Scientist: The target is a VapC family toxin, and this site mixes hydrophobic helix residues with loops bearing both acidic and basic side chains. How does an antibody Fv satisfy such a patchwork?

The target sequence is: MARTLDEGRLILNPVVYSEVSVGFASIESLDEALPPEDYEREDVPFEAAFLAGKAFLAYRKRGGEKRSPLPDFFIGAHAAVRKYRLLTRDTTRYRAYFPTVELIAP

The starting Fv is: VH: QVQLVESGGGVVQPGRSLRLSCAASGFTISSSSLHWIRQSPGKGLEWVAIIDSIQGNTYYADSVKGRFTISRDNSKNTLYLQMNSLRAEDTAVYYCAKDLSTYRTPDRIFDVWGQGTTVTVSS VL: DIQMTQSPSTLSTSVGDRVTITCRASQSVFKHLAWYQQKPGKAPKLLIYKASTLESGVPSRFSGSGSGTEFTLTISSLQPDDFATYYCQQDLVTITFGQGTKLEIK

Co-folded model of the target and the binder:
């Protein structure tokens, strides 16, 4: 699961929230699992959305087959713009497209 | 006094290997993200590699990926760059540098640089 | 990749002059821009980061401004110690440097 981390609480954006939601039957049960004491919610800035588009362009130039920006590009771009550290088990794409972002793997 | 001192540069033939060292004093290298940056007349200042502070993750510029390895020895407070399969375009002054990473933000802005060590790759 | 272009390449000037050096990015780097000073035979020295924040120990005659794609370094009253080459650097998603601006005595 990929997350944005700042000091203290972990940072969630809507894209990370959506990915986590796959494992929950209701919004109430998901929100209970992500209490505000531990998680701060932040929208994806438009600057990050623009960078996600640029990362997708680079991905297609390298032979990538997807036809729309991947969730990882939004998450990585958000961390890059805000200079958040990113908690993730899957580091390969973030290393390739967001090399300035410090990754933390469990 | 925070200091970085590079050594190990020299003249080598293409295809050969060289290891650069960067001795740190005045701070513990495991607490900082450390970089190699090179400077040449043809390409100017060029970032080469990082080893980050929290988990020691490494990243490389595309131009050196697969040929160069950044590493550190915490007991000697020393950063290394192993350079294999050297090419003429690797000719440069090589600097090690510490970035401004803080507990809050991993900024890749370089506040401490070594004096540089020169690598020349020529036939 | 984000290309950083500085202007002018060389500037001839006199002690006491107000000096402005420009750095342009090929795409927005927001405020993720640093300035360095380098003298012959020496490593670069950090002057300014995050476009406008002065590094500790740097004289107050140095200032930075700009955001997005256009940035300036200003020296309000040039001193003899300020003749050097100046570089900009962005750290948004990758790390790239400008080609430098050499500041020479007239």
């Amino acid at each position: 699961m990929a997350r944005t981390l700042d000091e203290g609480r972990l940072i969630l954006n809507p894209v990370v929230y959506s990915e986590v939601s796959v494992g929950f039957a209701s919004i109430e049960s998901l929100d209970e699992a992500l209490p505000p004491e531990d998680y701060e919610r932040e929208d994806v800035p438009f600057e990050a959305a623009f960078l996600a588009g640029k990362a997708f362009l680079a991905y297609r130039k390298r032979g990538g087959e997807k036809r729309s920006p991947l969730p990882d590009f939004f998450i990585g771009a958000h961390a890059a713009v805000r200079k958040y550290r990113l908690l993730t088990r899957d580091t390969t794409r973030y290393r390739a497209y967001f090399p300035t972002v410090e990754l933390i793997a469990p | 006094q925070v200091q970085l001192v590079e050594s190990g540069g020299g003249v080598v033939q293409p295809g050969r290997s060289l290891r650069l060292s960067c001795a740190a004093s005045g701070f513990t290298i495991s607490s900082s993200s450390l970089h190699w940056i090179r400077q040449s007349p043809g390409k100017g200042l060029e970032w080469v590699a990082i080893i980050d502070s929290i988990q020691g993750n490494t990243y490389y510029a595309d131009s050196v990926k697969g040929r160069f390895t950044i590493s550190r020895d915490n007991s000697k407070n020393t950063l290394y760059l192993q350079m294999n399969s050297l090419r003429a375009e690797d000719t440069a002054v090589y600097y090690c540098a510490k970035d401004l990473s803080t507990y809050r933000t991993p900024d890749r802005i370089f506040d401490v640089w070594g004096q540089g060590t020169t690598v020349t790759v020529s036939s | 990749d984000i290309q950083m272009t500085q202007s002018p390449s060389t500037l001839s000037t006199s002690v006491g002059d107000r000096v402005t050096i420009t750095c342009r990015a090929s795409q927005s780097v927001f405020k993720h821009l640093a300035w360095y000073q380098q003298k012959p035979g020496k490593a670069p020295k950090l002057l300014i980061y995050k476009a406008s924040t002065l590094e500790s120990g740097v004289p107050s005659r140095f200032s930075g401004s700009g955001s997005g794609t256009e940035f300036t370094l200003t020296i309000s009253s040039l001193q003899p110690d300020d003749f050097a080459t100046y570089y900009c650097q962005q750290d948004l998603v990758t790390i790239t440097f400008g080609q430098g601006t050499k500041l020479e005595i007239k």

Colleague: Every structure and outcome here is computed, and none is measured. H: and L: mark the antibody's heavy and light chains, numbered sequentially along each; unprefixed residues are the target's. The template is the best design so far.

Scientist: The first variant combines L:L92V and L:V93A. L:L92 touches L51 and V81, L:V93 touches F98, and both hydrogen-bond to T100 through their backbones. True or false: variant and template bind about equally?

Colleague: False; predicted binding is far worse, and no reliable pose emerges. Both side chains shrink, perhaps leaving that hydrophobic patch underfilled.

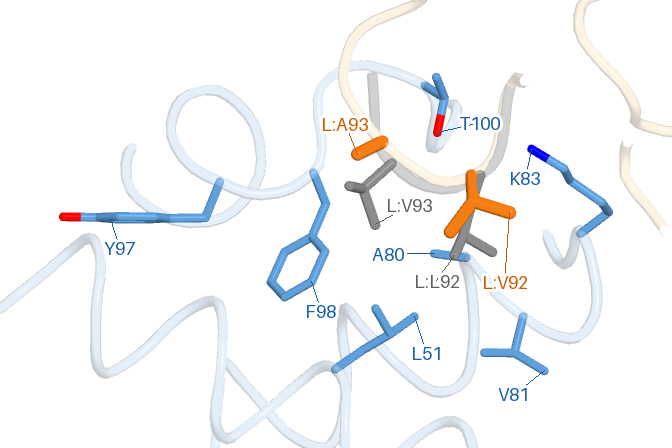
L:L92V and L:V93A overlaid on the template's pose near L51, V81 and F98, with old side chains gray, new ones orange and target residues blue. Each close-up shows one of several predicted models, with close polar atoms joined by dashes; the text follows the consensus of the predictions, so the two can differ.

Scientist: Take L:F30M with L:L92N. L:F30 lies against E47 and shares L51 and V81 with L:L92. Does this weaken or strengthen binding?

Colleague: It weakens predicted binding greatly, leaving the placement uncertain. Losing a ring and adding a polar amide could each spoil the hydrophobic contact.

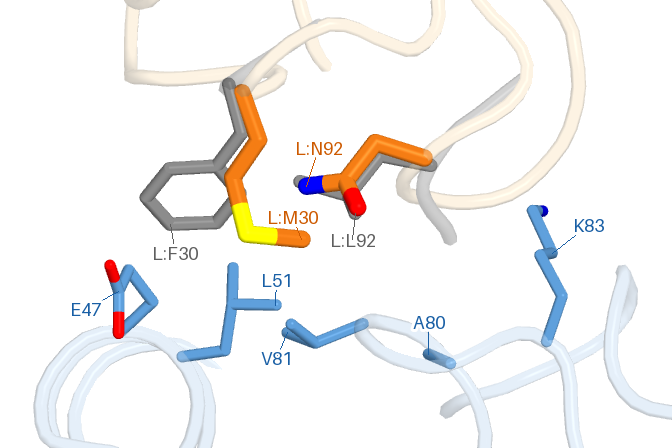
L:F30M and L:L92N overlaid on the template's pose near E47, L51 and V81.

Scientist: H:P106 rests against K83, R85 and E102. Can you tell me whether H:P106V improves affinity?

Colleague: Yes, predicted affinity improves, and this becomes the template. Valine still touches R85 and E102 and forms a backbone-to-backbone hydrogen bond with K83. Proline lacks a backbone NH, so supplying one probably helps, although H:I54 loses side-chain contact with E102, and H:Q55 with A105.

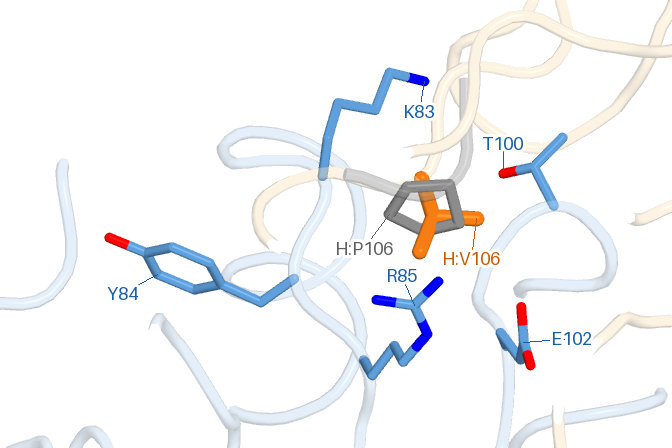
H:P106V with K83, R85 and E102.

Scientist: Now H:Q55F with H:T105A. H:Q55 touches I104 and hydrogen-bonds to the A105 backbone; H:T105 touches K83. I claim binding stays about equal. True?

Colleague: False; it is predicted to be far worse, with no trustworthy pose. Phenylalanine cannot make glutamine's hydrogen bond, and alanine offers K83 less surface; either may matter.

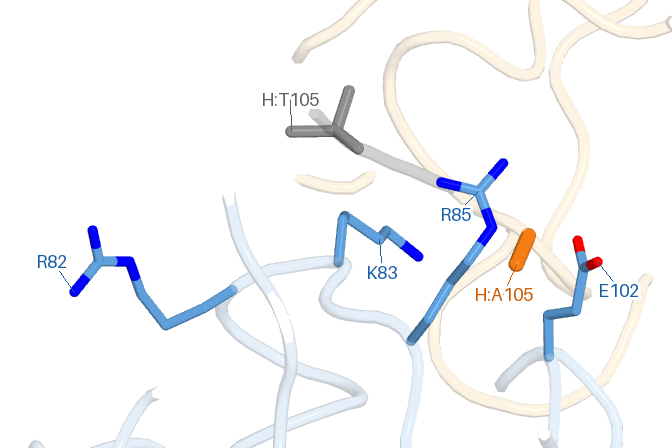
H:T105A overlaid on the template's pose near R82, K83 and R85.

Scientist: H:Q55Y changes that same glutamine, while H:V106K replaces the valine against R85 and E102. Weaker or stronger?

Colleague: Much weaker in the prediction, and the pose is unresolved. Tyrosine may not fit where glutamine does, or lysine may be repelled by K83 and R85.

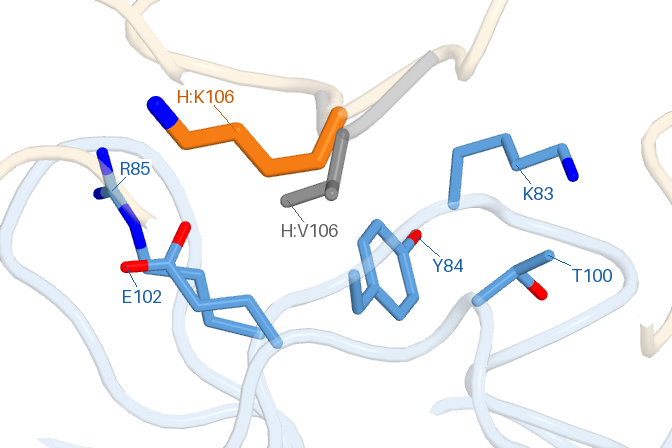
H:V106K with K83, R85 and E102.

Scientist: Consider H:D52H with H:Y103R. H:D52 sits against the like-charged E102; H:Y103 touches E7, and its backbone bonds to R85. Does affinity improve?

Colleague: Yes, computed affinity rises, and both mutations join the template. Histidine still touches E102, and arginine keeps the backbone bond. Contacts with E7 disappear, as does that of H:V106 with E102. Relief of charge repulsion is plausible, but neither mutation can take sole credit.

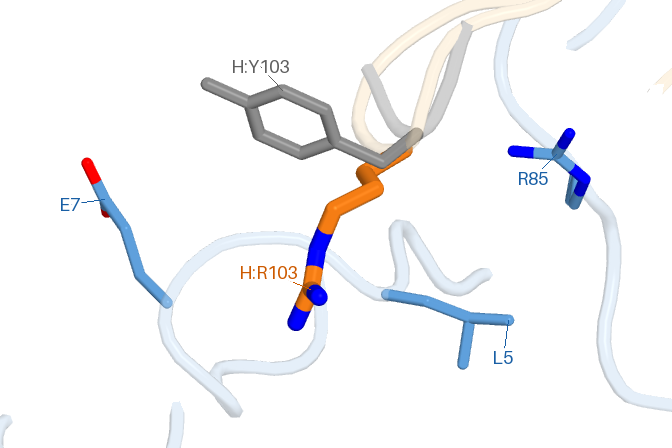
H:Y103R with L5, E7 and R85.

Scientist: H:Y59L replaces a tyrosine lying against R95 and P99. True or false: it binds about as well as the template?

Colleague: True, as modelled, so the template stays. Leucine keeps both contacts, suggesting the ring is dispensable, though H:S53 loses its hydrogen bond to E102.

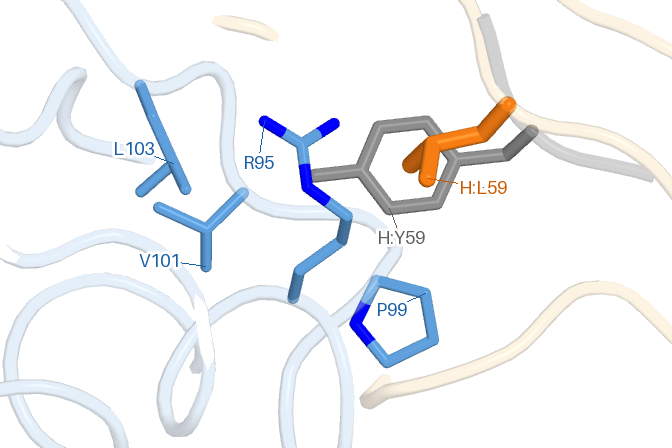
H:Y59L with R95 and P99.

Scientist: What about H:H52W with L:L92V? The histidine touches E102, and the leucine spans L51 and V81. Does binding weaken or strengthen?

Colleague: Predicted binding weakens. Tryptophan still touches E102, but valine no longer reaches V81. Hydrogen bonds from H:S53 to E102 and from the H:T58 backbone to R95 also go. Too much bulk on the heavy chain, or too little on the light, could explain it.

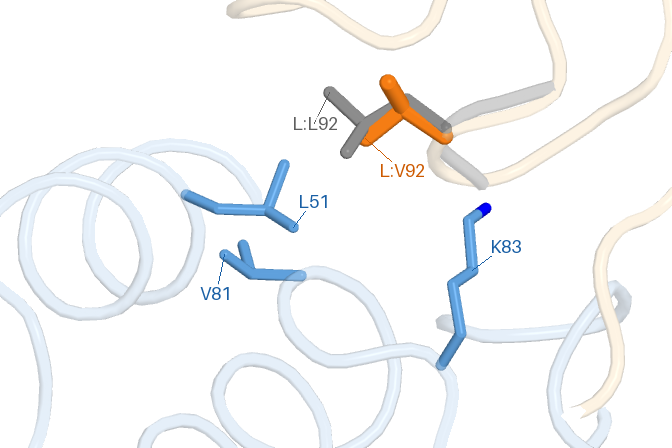
L:L92V with L51, V81 and K83.

Scientist: H:Q55 currently touches I104 and A105 and bonds to the latter's backbone. Does H:Q55I alone improve affinity?

Colleague: No, predicted affinity drops. Isoleucine touches both residues but cannot make that hydrogen bond. H:N57 also loses its bond to the L103 backbone, and H:I54 its contact with R85. New polar links to E102 and R95 apparently don't compensate. Glutamine's amide probably anchors this stretch, consistent with the aromatic variants.

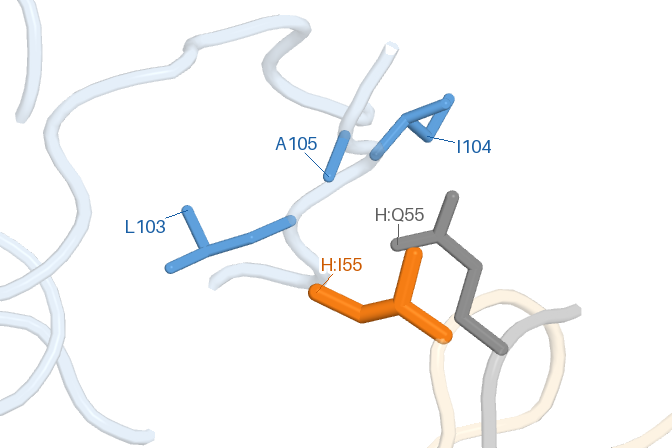
H:Q55I with L103, I104 and A105.

Scientist: Next, H:R108K with L:I95D. H:R108 touches T100 and hydrogen-bonds to its backbone, while L:I95 only grazes it. About equal to the template, true or false?

Colleague: False; computed binding is far worse. Lysine only brushes T100, and aspartate finds no lasting partner. L:V93 loses its backbone bond to T100 and contact with L51, and L:F30 leaves V81, though H:R104 picks up T4. The network around T100 seems to unravel, through either mutation or both.

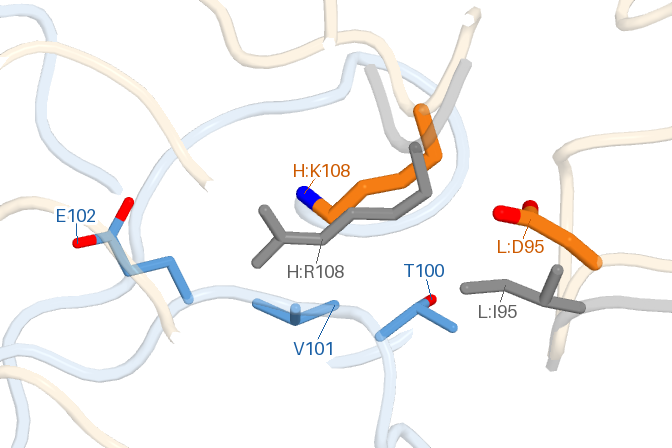
H:R108K and L:I95D with T100, V101 and E102.

Scientist: H:H52N changes the histidine beside E102. Does that weaken or strengthen binding?

Colleague: Neither; predicted binding is steady, and histidine stays. Asparagine also touches E102, and H:R104 regains E7. This fits the idea that avoiding a negative charge matters more than having histidine.

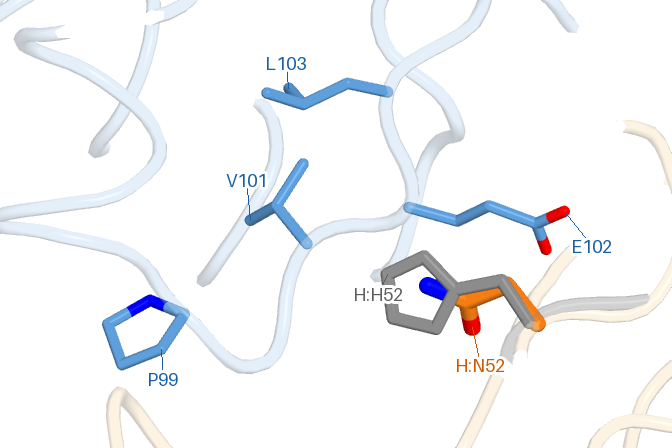
H:H52N with P99, V101, E102 and L103.

Scientist: H:L34M and H:L100M replace leucines with no lasting target contact. Is affinity improved?

Colleague: No, expected affinity holds level, so neither is kept. The methionines don't engage the target either, which probably explains it.

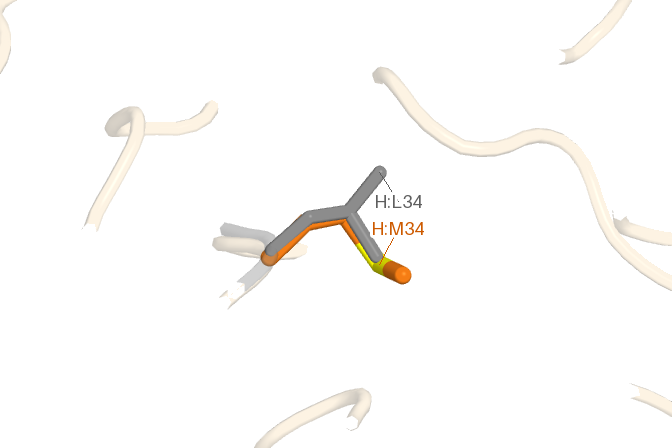
H:L34M, with no target residue close enough to be drawn.

Scientist: H:T105R replaces the threonine against K83. True or false: the two bind about equally?

Colleague: True, by prediction, and the template is unchanged. Arginine still touches K83, and H:V106 regains E102. The contacts don't show why the like charge is tolerated.

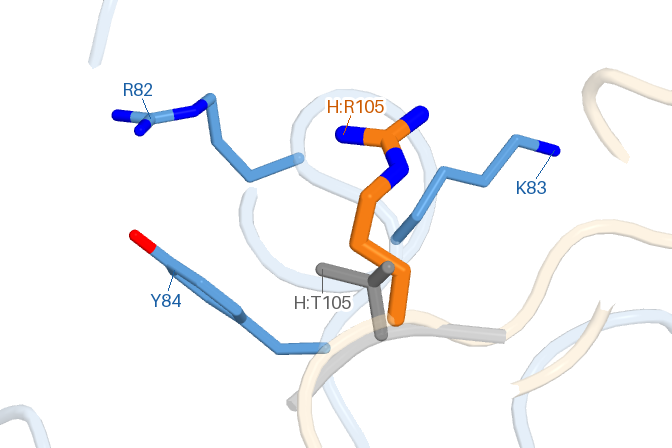
H:T105R with R82, K83 and Y84.

Scientist: Take H:S53T with L:L92N. The serine hydrogen-bonds to E102, and the leucine covers L51 and V81. Weaker or stronger?

Colleague: Far weaker, as computed, without a dependable pose. Asparagine again puts polarity at the hydrophobic patch, though threonine's extra methyl might also interfere.

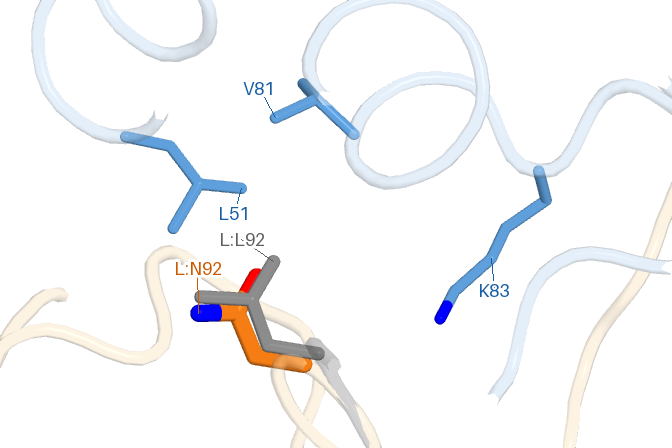
L:L92N overlaid on the template's pose near L51, V81 and K83.

Scientist: Does L:L92K alone, replacing that leucine against L51 and V81, improve affinity?

Colleague: No, predicted affinity falls sharply, and no convincing pose remains. Lysine would probably put a charge against hydrophobic residues and near K83. Together with the valine and asparagine variants, this suggests the position needs leucine's reach and nonpolar character.

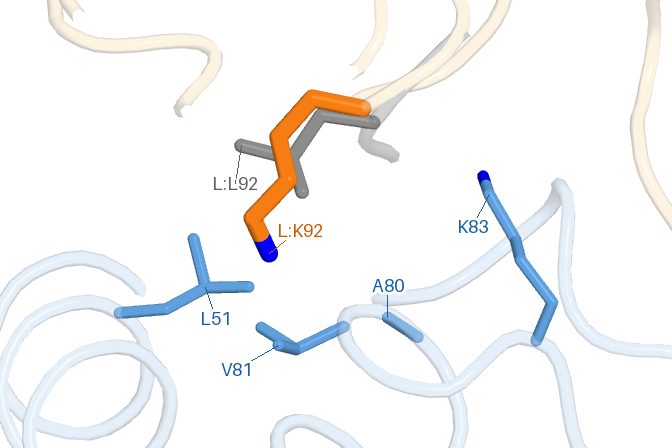
L:L92K overlaid on the template's pose near L51, V81 and K83.

Scientist: Which design is best overall?

Colleague: The template carrying H:D52H, H:Y103R and H:P106V. It is predicted to bind far better than the starting Fv, with a confidently modelled interface.

Its sequence is: VH: QVQLVESGGGVVQPGRSLRLSCAASGFTISSSSLHWIRQSPGKGLEWVAIIHSIQGNTYYADSVKGRFTISRDNSKNTLYLQMNSLRAEDTAVYYCAKDLSTRRTVDRIFDVWGQGTTVTVSS VL: DIQMTQSPSTLSTSVGDRVTITCRASQSVFKHLAWYQQKPGKAPKLLIYKASTLESGVPSRFSGSGSGTEFTLTISSLQPDDFATYYCQQDLVTITFGQGTKLEIK

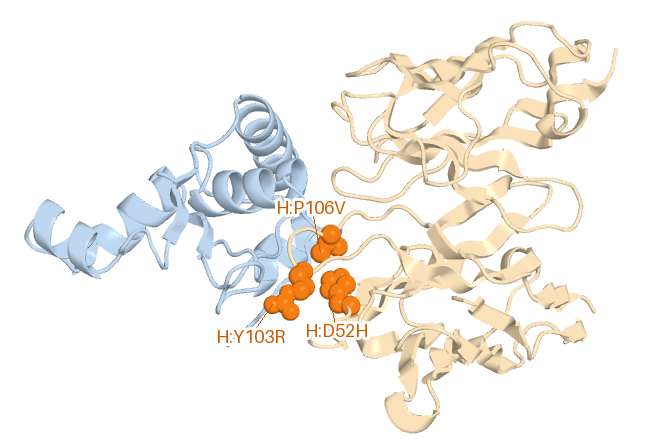
The whole final complex, with the target pale blue, the binder pale orange and side chains that differ from the start as orange spheres.

Scientist: What does this target want from a binder?

Colleague: The predictions favor hydrophobic cover over L51, V81 and F98, supplied by L:F30, L:L92 and L:V93. They also favor hydrogen bonds to the target's backbone: H:V106 with K83, H:Q55 with A105, H:N57 with L103, and H:R108 and L:V93 with T100. Salt bridges from L:D91 to K83 and H:R104 to D6 are present, though untested.

Beside E102, the models accept histidine or asparagine at heavy position 52, while H:Y59 and H:T105 tolerate leucine and arginine respectively. They disfavor lysine at L:L92 and isoleucine at H:Q55, and prefer valine to proline at heavy position 106. Less certainly, since the mutations come in pairs, they argue against shorter or polar replacements for L:L92, an acid beside E102, and disturbing the residues around T100.